Mutating an antibody Fv against a bacterial virulence protein

The target is a bacterial virulence protein: MNSEHEIVLYQVDNTNICVSVYYKDETFWLSQKVMAELFDCSTDNISLHLKNIFHEEELDETATTEIFSVVQREGTRDVTRKVKCYNLDAIIAVGYRVNSKKATRFRRMHLKRK

The starting Fv, numbered sequentially along each chain: VH: DVQLQESGPGLVKPSQSLSLTCSVTGYPVSFVYRDNWIRQFPGNKLEWMGYIALSGTRVYNPSLKNRVSITRDTSKNQFFLKLNSVTAEDTARYYCTRRVKRPLYWGQGTLVTVSA VL: DIVMTQSQKFMSTSVGDRVSITCKASQNINDKLAWYQQKPGQSPKLLIYSASTRETGVPDRFTGSGSGTDFTLTINNMKSEDLADYFCQQSDSFPYTFGAGTKLELK

Predicted starting complex, target first:
Amino acid sequence: MNSEHEIVLYQVDNTNICVSVYYKDETFWLSQKVMAELFDCSTDNISLHLKNIFHEEELDETATTEIFSVVQREGTRDVTRKVKCYNLDAIIAVGYRVNSKKATRFRRMHLKRK
Amino acid sequence: DVQLQESGPGLVKPSQSLSLTCSVTGYPVSFVYRDNWIRQFPGNKLEWMGYIALSGTRVYNPSLKNRVSITRDTSKNQFFLKLNSVTAEDTARYYCTRRVKRPLYWGQGTLVTVSA
Amino acid sequence: DIVMTQSQKFMSTSVGDRVSITCKASQNINDKLAWYQQKPGQSPKLLIYSASTRETGVPDRFTGSGSGTDFTLTINNMKSEDLADYFCQQSDSFPYTFGAGTKLELK
Repeated sequence: MNSEHEIVLYQVDNTNICVSVYYKDETFWLSQKVMAELFDCSTDNISLHLKNIFHEEELDETATTEIFSVVQREGTRDVTRKVKCYNLDAIIAVGYRVNSKKATRFRRMHLKRK
Repeated sequence: DVQLQESGPGLVKPSQSLSLTCSVTGYPVSFVYRDNWIRQFPGNKLEWMGYIALSGTRVYNPSLKNRVSITRDTSKNQFFLKLNSVTAEDTARYYCTRRVKRPLYWGQGTLVTVSA
Repeated sequence: DIVMTQSQKFMSTSVGDRVSITCKASQNINDKLAWYQQKPGQSPKLLIYSASTRETGVPDRFTGSGSGTDFTLTINNMKSEDLADYFCQQSDSFPYTFGAGTKLELK
């Protein structure tokens, strides 16, 4: 089955954890961990905002969420793990809810492009 | 505030394509939104046709699969509906909406009659 | 597709009455239910979202209740400006679907 995406590896802090990113029509798909790094906040904070975004129906979870397969090395073998990732709509929505310096910078950049 | 206005031909012949434009004016208070088309048939039944999200993600009602296309021109602050191969059953009032959490912003609707 | 059933197409009422309009979903939609009011010649207007939360500017005589599959819009102290069509809509699953509507009429 063909997929219109690019895979980008991202190292999360002192680990070799990699996130497969689905890239289509100029949108990134990021995991919660990558969003936490992007906005300089905890993964728990990102998780809470996503929960509220979907509960409040700001976005449709199924239209903004995709599961990606990522190969990770565990010991001497490669293991495929599934990682839930979120598209640009979700990333922007989280960015407008997080209270941090990086999130404030993100919001300023987004507003200027309007 | 955001205001929406539908425009396009009010009469379309069977087997042709229906094309509508939604013009959006005003400054939105939210940066995350979905632009929808909803139609209302004679007898008041409402049908959600689909949306285009900020990211360009398109979601369509499966009942309209292969006939519906929703597109956007961000430079003009407009989005569009194209419905192919229309029949008399497509006669309805067509609304464009901008959903900001809820579909708070509705156009006035435009009547499209499909008739020979 | 999730079918939204409004079992009464018409309801007769009087000013001052309490009116309850029901909506049943063909499967669990949690609280992902909205109520719309539509007056003649106008676009639908959102009244209630998330089953029970009033949209800004909606009078408190409008209340929504229910979850899962059974939902109710209640209008306390009916006023003449409340004569309209009322629609429920689910947003739990694609495609979004509407009930067929309930028209409130004067007795």

All structures and binding effects here come from computation, and none is an experimental observation.

Design 1 combines T to K at heavy-chain position 57, D to N at light-chain position 31 and S to Q at light-chain position 91. It ranks far worse than the starting Fv, which remains the incumbent. Heavy-chain T57 grazes target A63, N87 and D89, light-chain D31 grazes target H55, and light-chain S91 hydrogen-bonds to target E57. The mutant has no reliable modelled pose, so the blame cannot be divided.

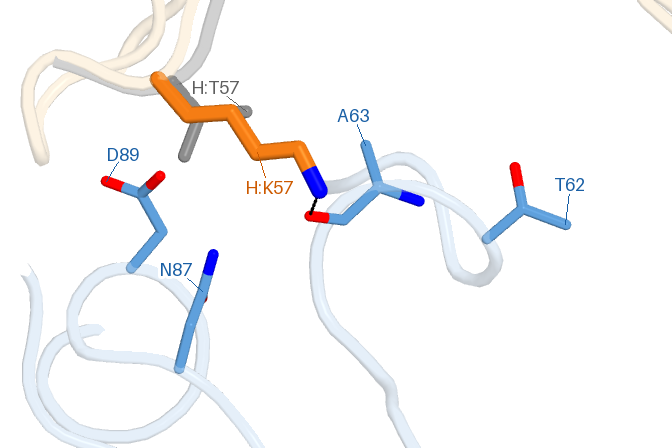
Heavy-chain T to K at position 57 near target T62, A63, N87 and D89, with the old side chain gray, the new one orange and target residues blue. Dashes in these pictures mark polar contacts in a single prediction; the description keeps to bonds found in a majority of the models.

Design 2 makes two heavy-chain mutations, V to T at position 59 and K to R at position 101, and predicted affinity is lower. Position 59 gives up a faint contact with target A63. Position 101, in CDR-H3, moves from lying against target E58 to lying against target R97, a like charge that was already close. That pairing may be unfavorable, but heavy-chain contacts also shift elsewhere: Y51 stops nestling against target D60, and L54 picks up target H110.

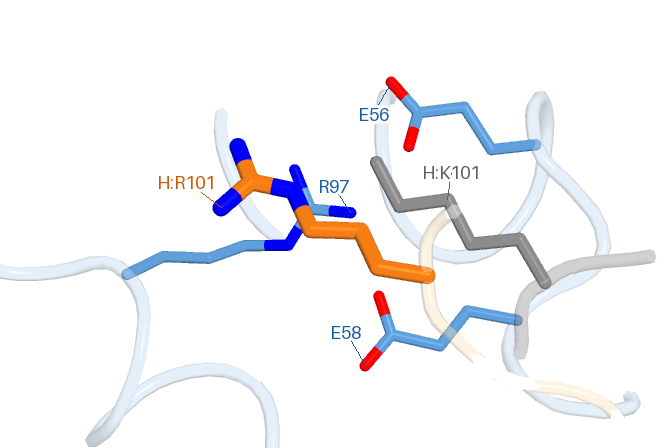
Heavy-chain K to R at position 101 with target E56, E58 and R97, the old binder overlaid on the new pose.

Design 3 has V to K at heavy-chain position 32, R to H at heavy-chain position 102 and F to N at light-chain position 94. The predicted effect is strongly negative, with no dependable pose. In the incumbent, heavy-chain V32 sits against target E58, L59, I92 and A93, a largely nonpolar patch that would plausibly resist a lysine. However, light-chain F94, which touches target D60 and A63, and heavy-chain R102, at the edge of target E56, are replaced too.

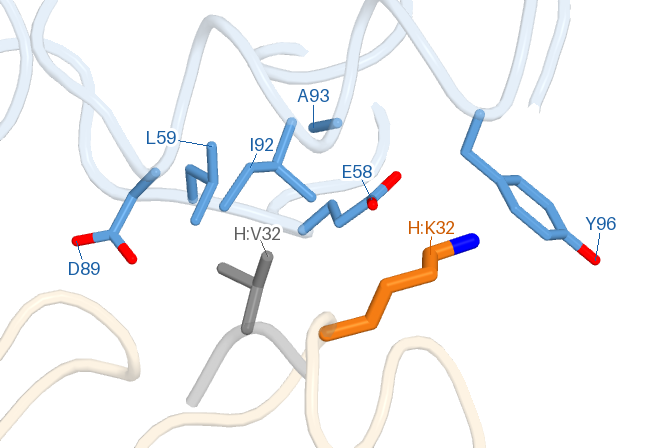
Heavy-chain V to K at position 32 among target E58, L59, D89, I92, A93 and Y96.

Design 4 mutates the heavy chain with V to N at position 32, A to H at position 53 and R to Y at position 102. It is predicted to bind far worse and cannot be placed with confidence. Again a polar group replaces the valine on the nonpolar patch, while a bulky ring replaces the alanine beside target D89. Both this design and the previous one also remove heavy-chain R102, so the case against a polar position 32 is only suggestive.

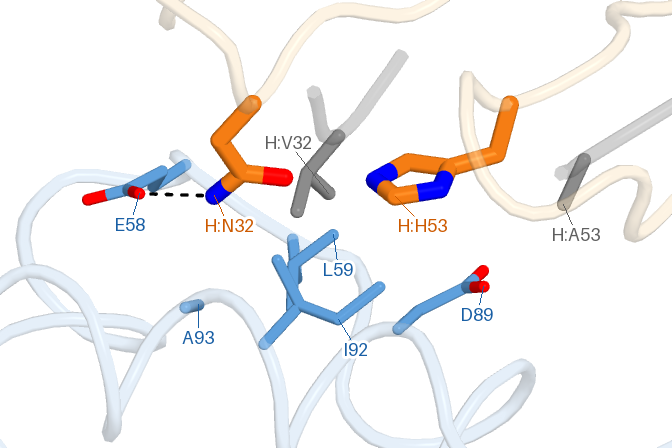
Heavy-chain V to N at position 32 and A to H at position 53, with target E58, L59, D89, I92 and A93.

Design 5 pairs A to S at heavy-chain position 53 with K to R at light-chain position 32. It ranks better and becomes the incumbent. The serine turns a marginal contact with target D89 into a hydrogen bond, and nearby heavy-chain T57 gains hydrogen bonds to target N87 and D89. The lysine only rested against target E57, whereas the arginine forms a salt bridge with it and hydrogen-bonds to the backbone of target H55. Light-chain Y96 loses its close fit against target D60. Both new side chains suit carboxylates, and either could account for the gain.

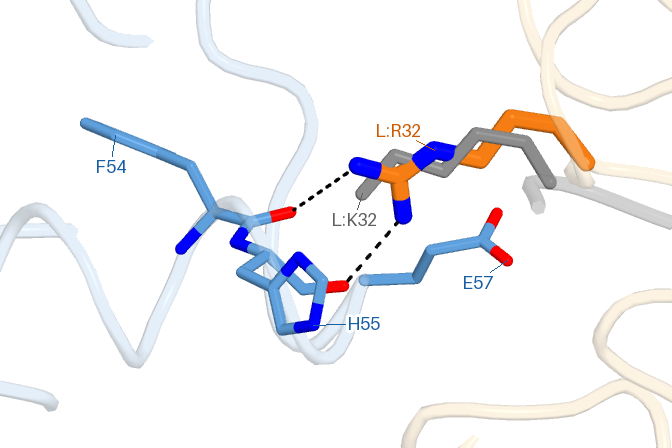
Light-chain K to R at position 32 beside target F54, H55 and E57.

Design 6 changes heavy-chain CDR-H2 with Y to W at position 51, L to R at position 54 and S to L at position 55. Predicted affinity is much lower. The tryptophan abandons target D60 for A63, and the arginine trades a contact with target K114 for faint ones with H110 and L111. The leucine covers target L88, D89 and I92 but loses the serine's side-chain and backbone hydrogen bonds to D89. Among other losses, heavy-chain R34 drops its salt bridge to target D60. Added bulk seems a poor exchange for polar contacts to these aspartates.

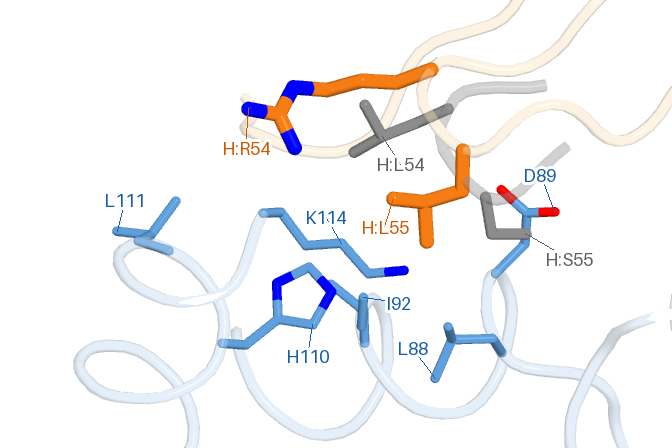
Heavy-chain S to L at position 55 and L to R at position 54, with target L88, D89, I92, H110, L111 and K114.

Design 7 carries only F to L at light-chain position 94, in CDR-L3. The predicted effect is positive, making this the new incumbent. The leucine keeps the contact with target D60 and lets go of A63, while light-chain Y96 settles back against D60. Perhaps the smaller side chain leaves the tyrosine more room, though the contact changes are too modest to settle it.

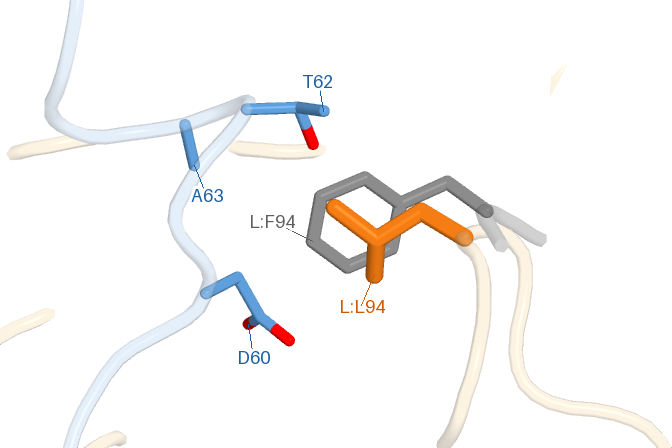
Light-chain F to L at position 94 near target D60, T62 and A63.

Design 8 combines S to G at heavy-chain position 55 with L to F at light-chain position 94. It ranks about level, and the incumbent stays. Glycine loses the contact with target L88 and the side-chain hydrogen bond to D89, but keeps the backbone one. The phenylalanine regains target A63 as light-chain Y96 loosens from D60. Elsewhere, heavy-chain T57 meets target A63, and light-chain R32 recovers a salt bridge to target E57. Effects may cancel here, but the serine hydroxyl looks dispensable while the backbone bond survives.

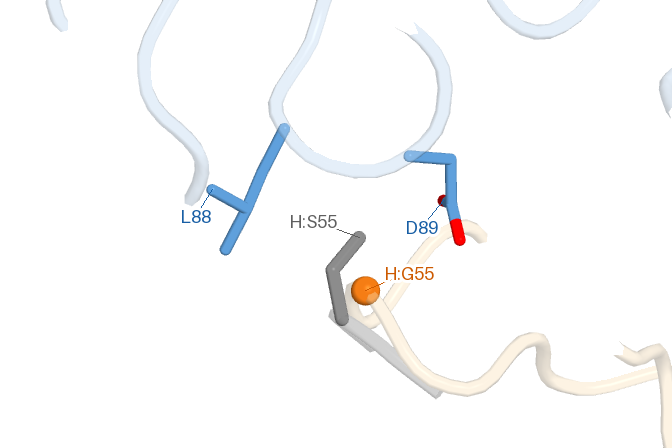
Heavy-chain S to G at position 55 beside target L88 and D89.

Design 9 brings R to K at heavy-chain position 34, S to R at heavy-chain position 53 and R to Q at light-chain position 32. It ranks far worse and yields no trustworthy pose. In the incumbent, heavy-chain R34 hydrogen-bonds to the backbone of target E57 and E58, touches L59 and forms a salt bridge with D60. Heavy-chain S53 bonds to target D89, and light-chain R32 to target H55. With all of these disturbed at once, no single cause stands out.

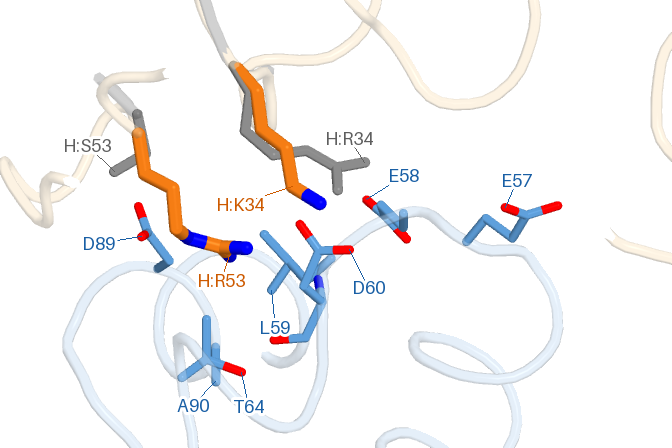
Heavy-chain R to K at position 34 and S to R at position 53, overlaid on the earlier pose, with target E57, E58, L59, D60, T64, D89 and A90.

Design 10 makes heavy-chain mutations Y to F at position 51, L to M at position 54 and K to E at position 101. Predicted affinity falls sharply, and the pose is uncertain. Phenylalanine lacks the hydroxyl that bonds to target D60. Glutamate puts a negative charge where the lysine forms a salt bridge with target E56 and touches E58. Either looks more costly than replacing the leucine, which only skims target D89 and H110, but none is tested alone.

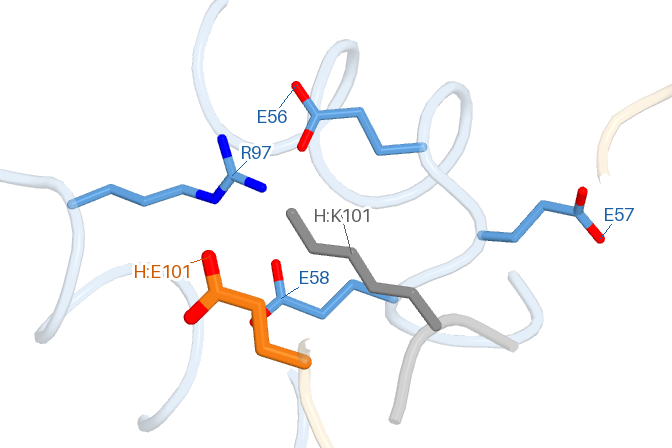
Heavy-chain K to E at position 101, overlaid on the earlier pose, with target E56, E57, E58 and R97.

Design 11 has F to P at heavy-chain position 31, S to T at heavy-chain position 55 and R to A at light-chain position 32. It is predicted to bind better and takes over as the incumbent. Proline keeps the contact with target Y96 but sheds H110 and L111. Threonine preserves the serine's hydrogen bonds to target D89 and its contact with L88, and now also fits closely against D89. Alanine gives up target H55 and hardly reaches E57. The snugger threonine or a proline-stiffened CDR-H1 might help, but the credit cannot be separated. Evidently the light-chain arginine is not essential.

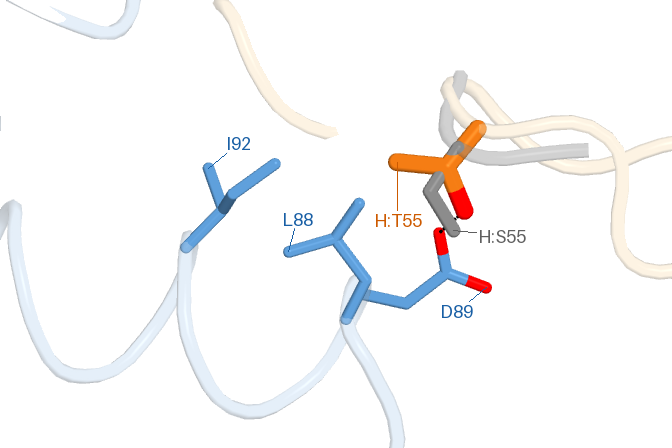
Heavy-chain S to T at position 55 with target L88, D89 and I92.

Design 12 is Y to R at heavy-chain position 51 alone, and the predicted effect is strongly negative. The tyrosine both leans on target D60 and hydrogen-bonds to it, while the arginine mutant finds no convincing pose. A complementary charge is apparently no substitute. Together with the tryptophan and phenylalanine designs, this suggests that the site needs both the ring's shape and its hydroxyl.

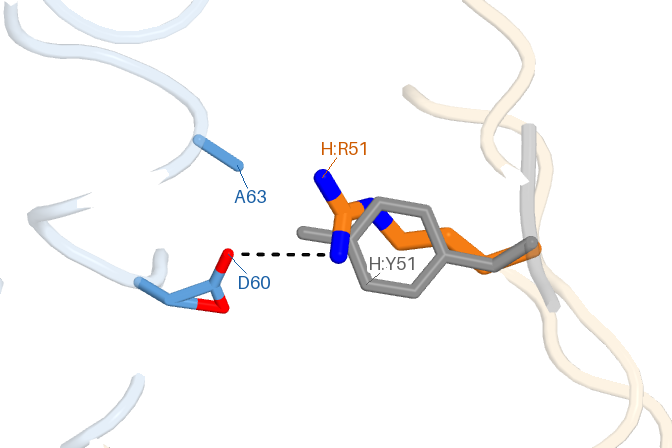
Heavy-chain Y to R at position 51 near target D60 and A63.

Design 13 is Y to I at light-chain position 96. Predicted affinity is essentially unchanged, so the tyrosine stays. It too touches and hydrogen-bonds to target D60, and the isoleucine makes no lasting contact with the target. Similar-looking contacts can thus differ greatly in value, perhaps because heavy-chain Y51 and R34 already satisfy this aspartate.

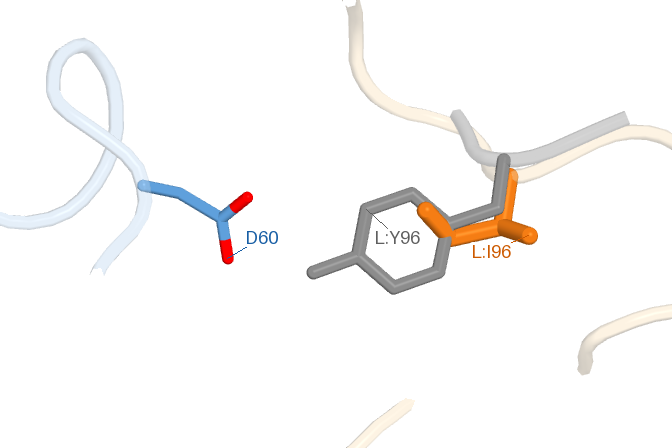
Light-chain Y to I at position 96 beside target D60.

Design 14 isolates R to K at heavy-chain position 34, in CDR-H1, and it ranks worse. Lysine keeps the salt bridge with target D60 but loses the L59 contact and the hydrogen bonds to the E57 and E58 backbone. Its amine may sit awkwardly where arginine's broad, flat guanidinium fits, though the lost contacts need not be the cause in themselves.

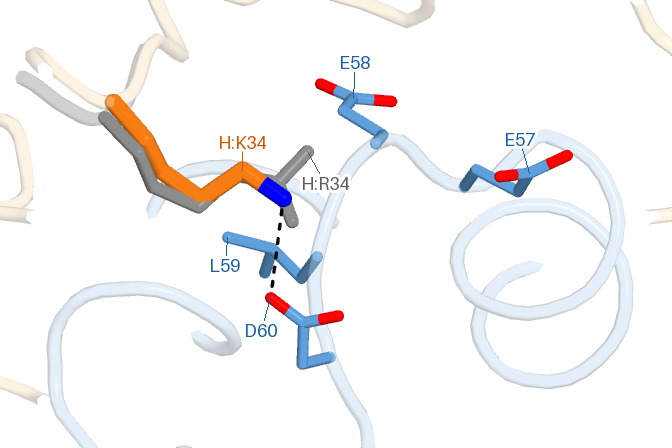
Heavy-chain R to K at position 34 with target E57, E58, L59 and D60.

Design 15 is T to S at heavy-chain position 57. The predicted effect is neutral, and the incumbent is kept. The threonine's hydrogen bonds to target N87 and D89 fade to glancing contacts with those residues and target T27. These bonds appear to add little, possibly because heavy-chain S53 and T55 already engage D89.

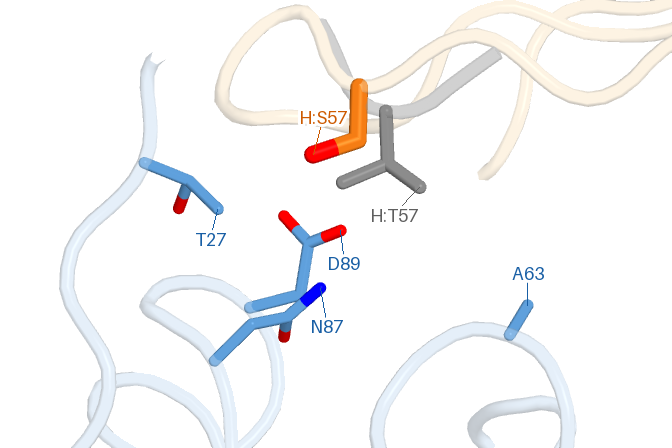
Heavy-chain T to S at position 57 near target T27, A63, N87 and D89.

Design 16 joins R to K at heavy-chain position 34 with S to N at light-chain position 91. It is predicted to bind far worse. The lysine again retains only the salt bridge to target D60. The asparagine loses the serine's hydrogen bond to target E57, and a new contact between light-chain A32 and that glutamate does not compensate. The drop exceeds that for lysine alone, which points to a further cost at position 91.

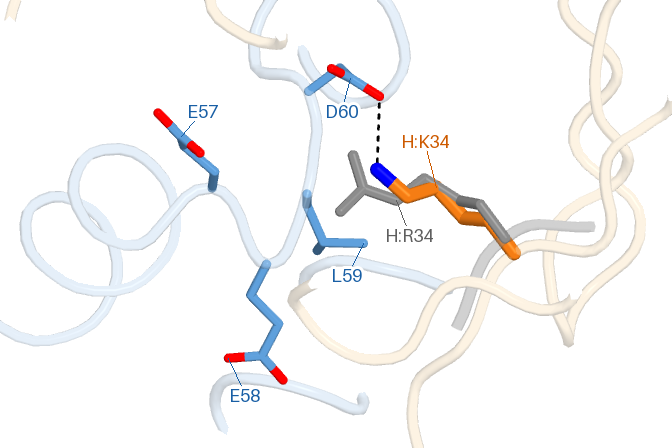
Heavy-chain R to K at position 34, facing target E57, E58, L59 and D60.

Design 17 is R to T at heavy-chain position 34. It ranks about the same as the incumbent, which is retained. Threonine keeps none of the arginine's contacts with target E57 through D60, and heavy-chain T57 also loses its hydrogen bonds to target N87 and D89. The contacts do not explain this result. One possibility is that burying a charge here has a cost that arginine repays, lysine does not, and threonine avoids.

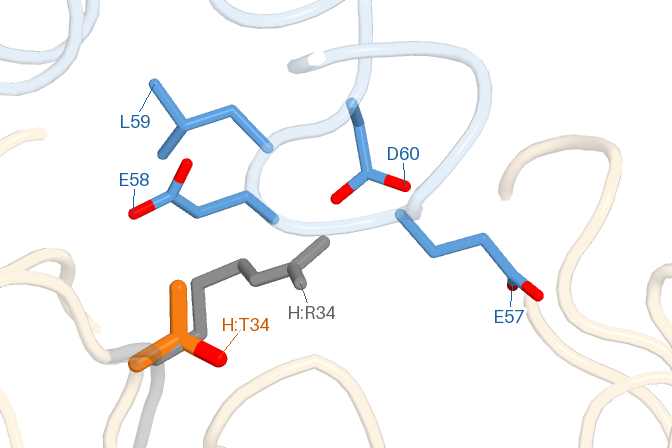
Heavy-chain R to T at position 34 with target E57, E58, L59 and D60.

Design 18 makes heavy-chain mutations P to S at position 31 and T to V at position 55, and predicted affinity is lower. Serine only brushes target E58 and Y96, where proline sat against Y96. Valine has threonine's shape and still touches target L88 and D89, but both the side-chain and backbone hydrogen bonds to D89 disappear. Heavy-chain V32 gains a contact with target I92. The lost bonds are a plausible cause, although position 31 may share the blame.

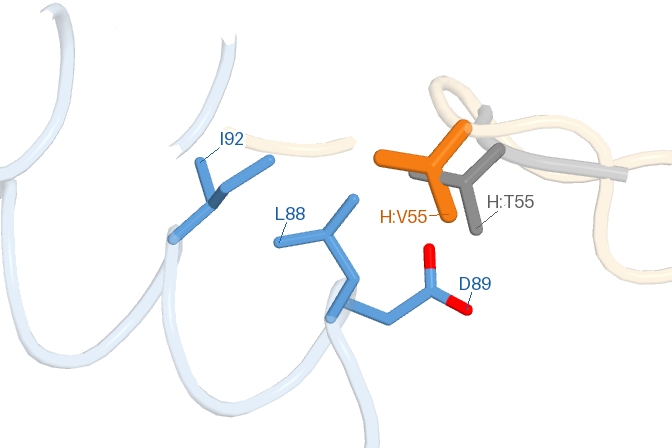
Heavy-chain T to V at position 55 with target L88, D89 and I92.

The best overall is design 11, which ranks far better than the start and has a confidently modelled interface. It carries heavy-chain P31, S53 and T55 and light-chain A32 and L94.

Its sequence is: VH: DVQLQESGPGLVKPSQSLSLTCSVTGYPVSPVYRDNWIRQFPGNKLEWMGYISLTGTRVYNPSLKNRVSITRDTSKNQFFLKLNSVTAEDTARYYCTRRVKRPLYWGQGTLVTVSA VL: DIVMTQSQKFMSTSVGDRVSITCKASQNINDALAWYQQKPGQSPKLLIYSASTRETGVPDRFTGSGSGTDFTLTINNMKSEDLADYFCQQSDSLPYTFGAGTKLELK

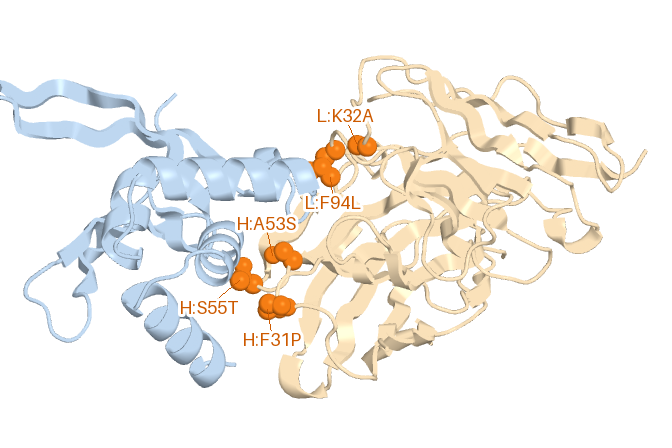
The whole final complex, with the target pale blue, the binder pale orange and side chains that differ from the start as orange spheres.

The predictions favor a binder that meets the target's acidic stretch from E56 to D60 with well-fitted hydrogen-bond donors and positive charges. Target D60 wants tyrosine at heavy-chain position 51, with leucine preferred to phenylalanine at light-chain position 94. Target E57 is served by the small hydroxyl of light-chain S91 and by salt bridges from heavy-chain R99 and R102, while heavy-chain K101 pairs with target E56. Neither of those arginines is tested alone. At heavy-chain position 34, arginine or threonine does better than lysine.

Around target D89, the predictions favor small polar residues, heavy-chain S53 and T55, with the backbone hydrogen bond from position 55 intact. The neighboring nonpolar surface of target L59, I92, A93 and Y96 is covered by heavy-chain P31, V32 and L54. Light-chain position 96 and heavy-chain position 57 tolerate the loss of their hydrogen bonds.

The clearest things to avoid in the heavy chain are arginine at position 51 and lysine at position 34. On evidence from combined mutations only, the predictions also disfavor a polar residue at heavy-chain position 32, bulk at 53, leucine or valine at 55, arginine or glutamate at 101, and an amide at light-chain position 91.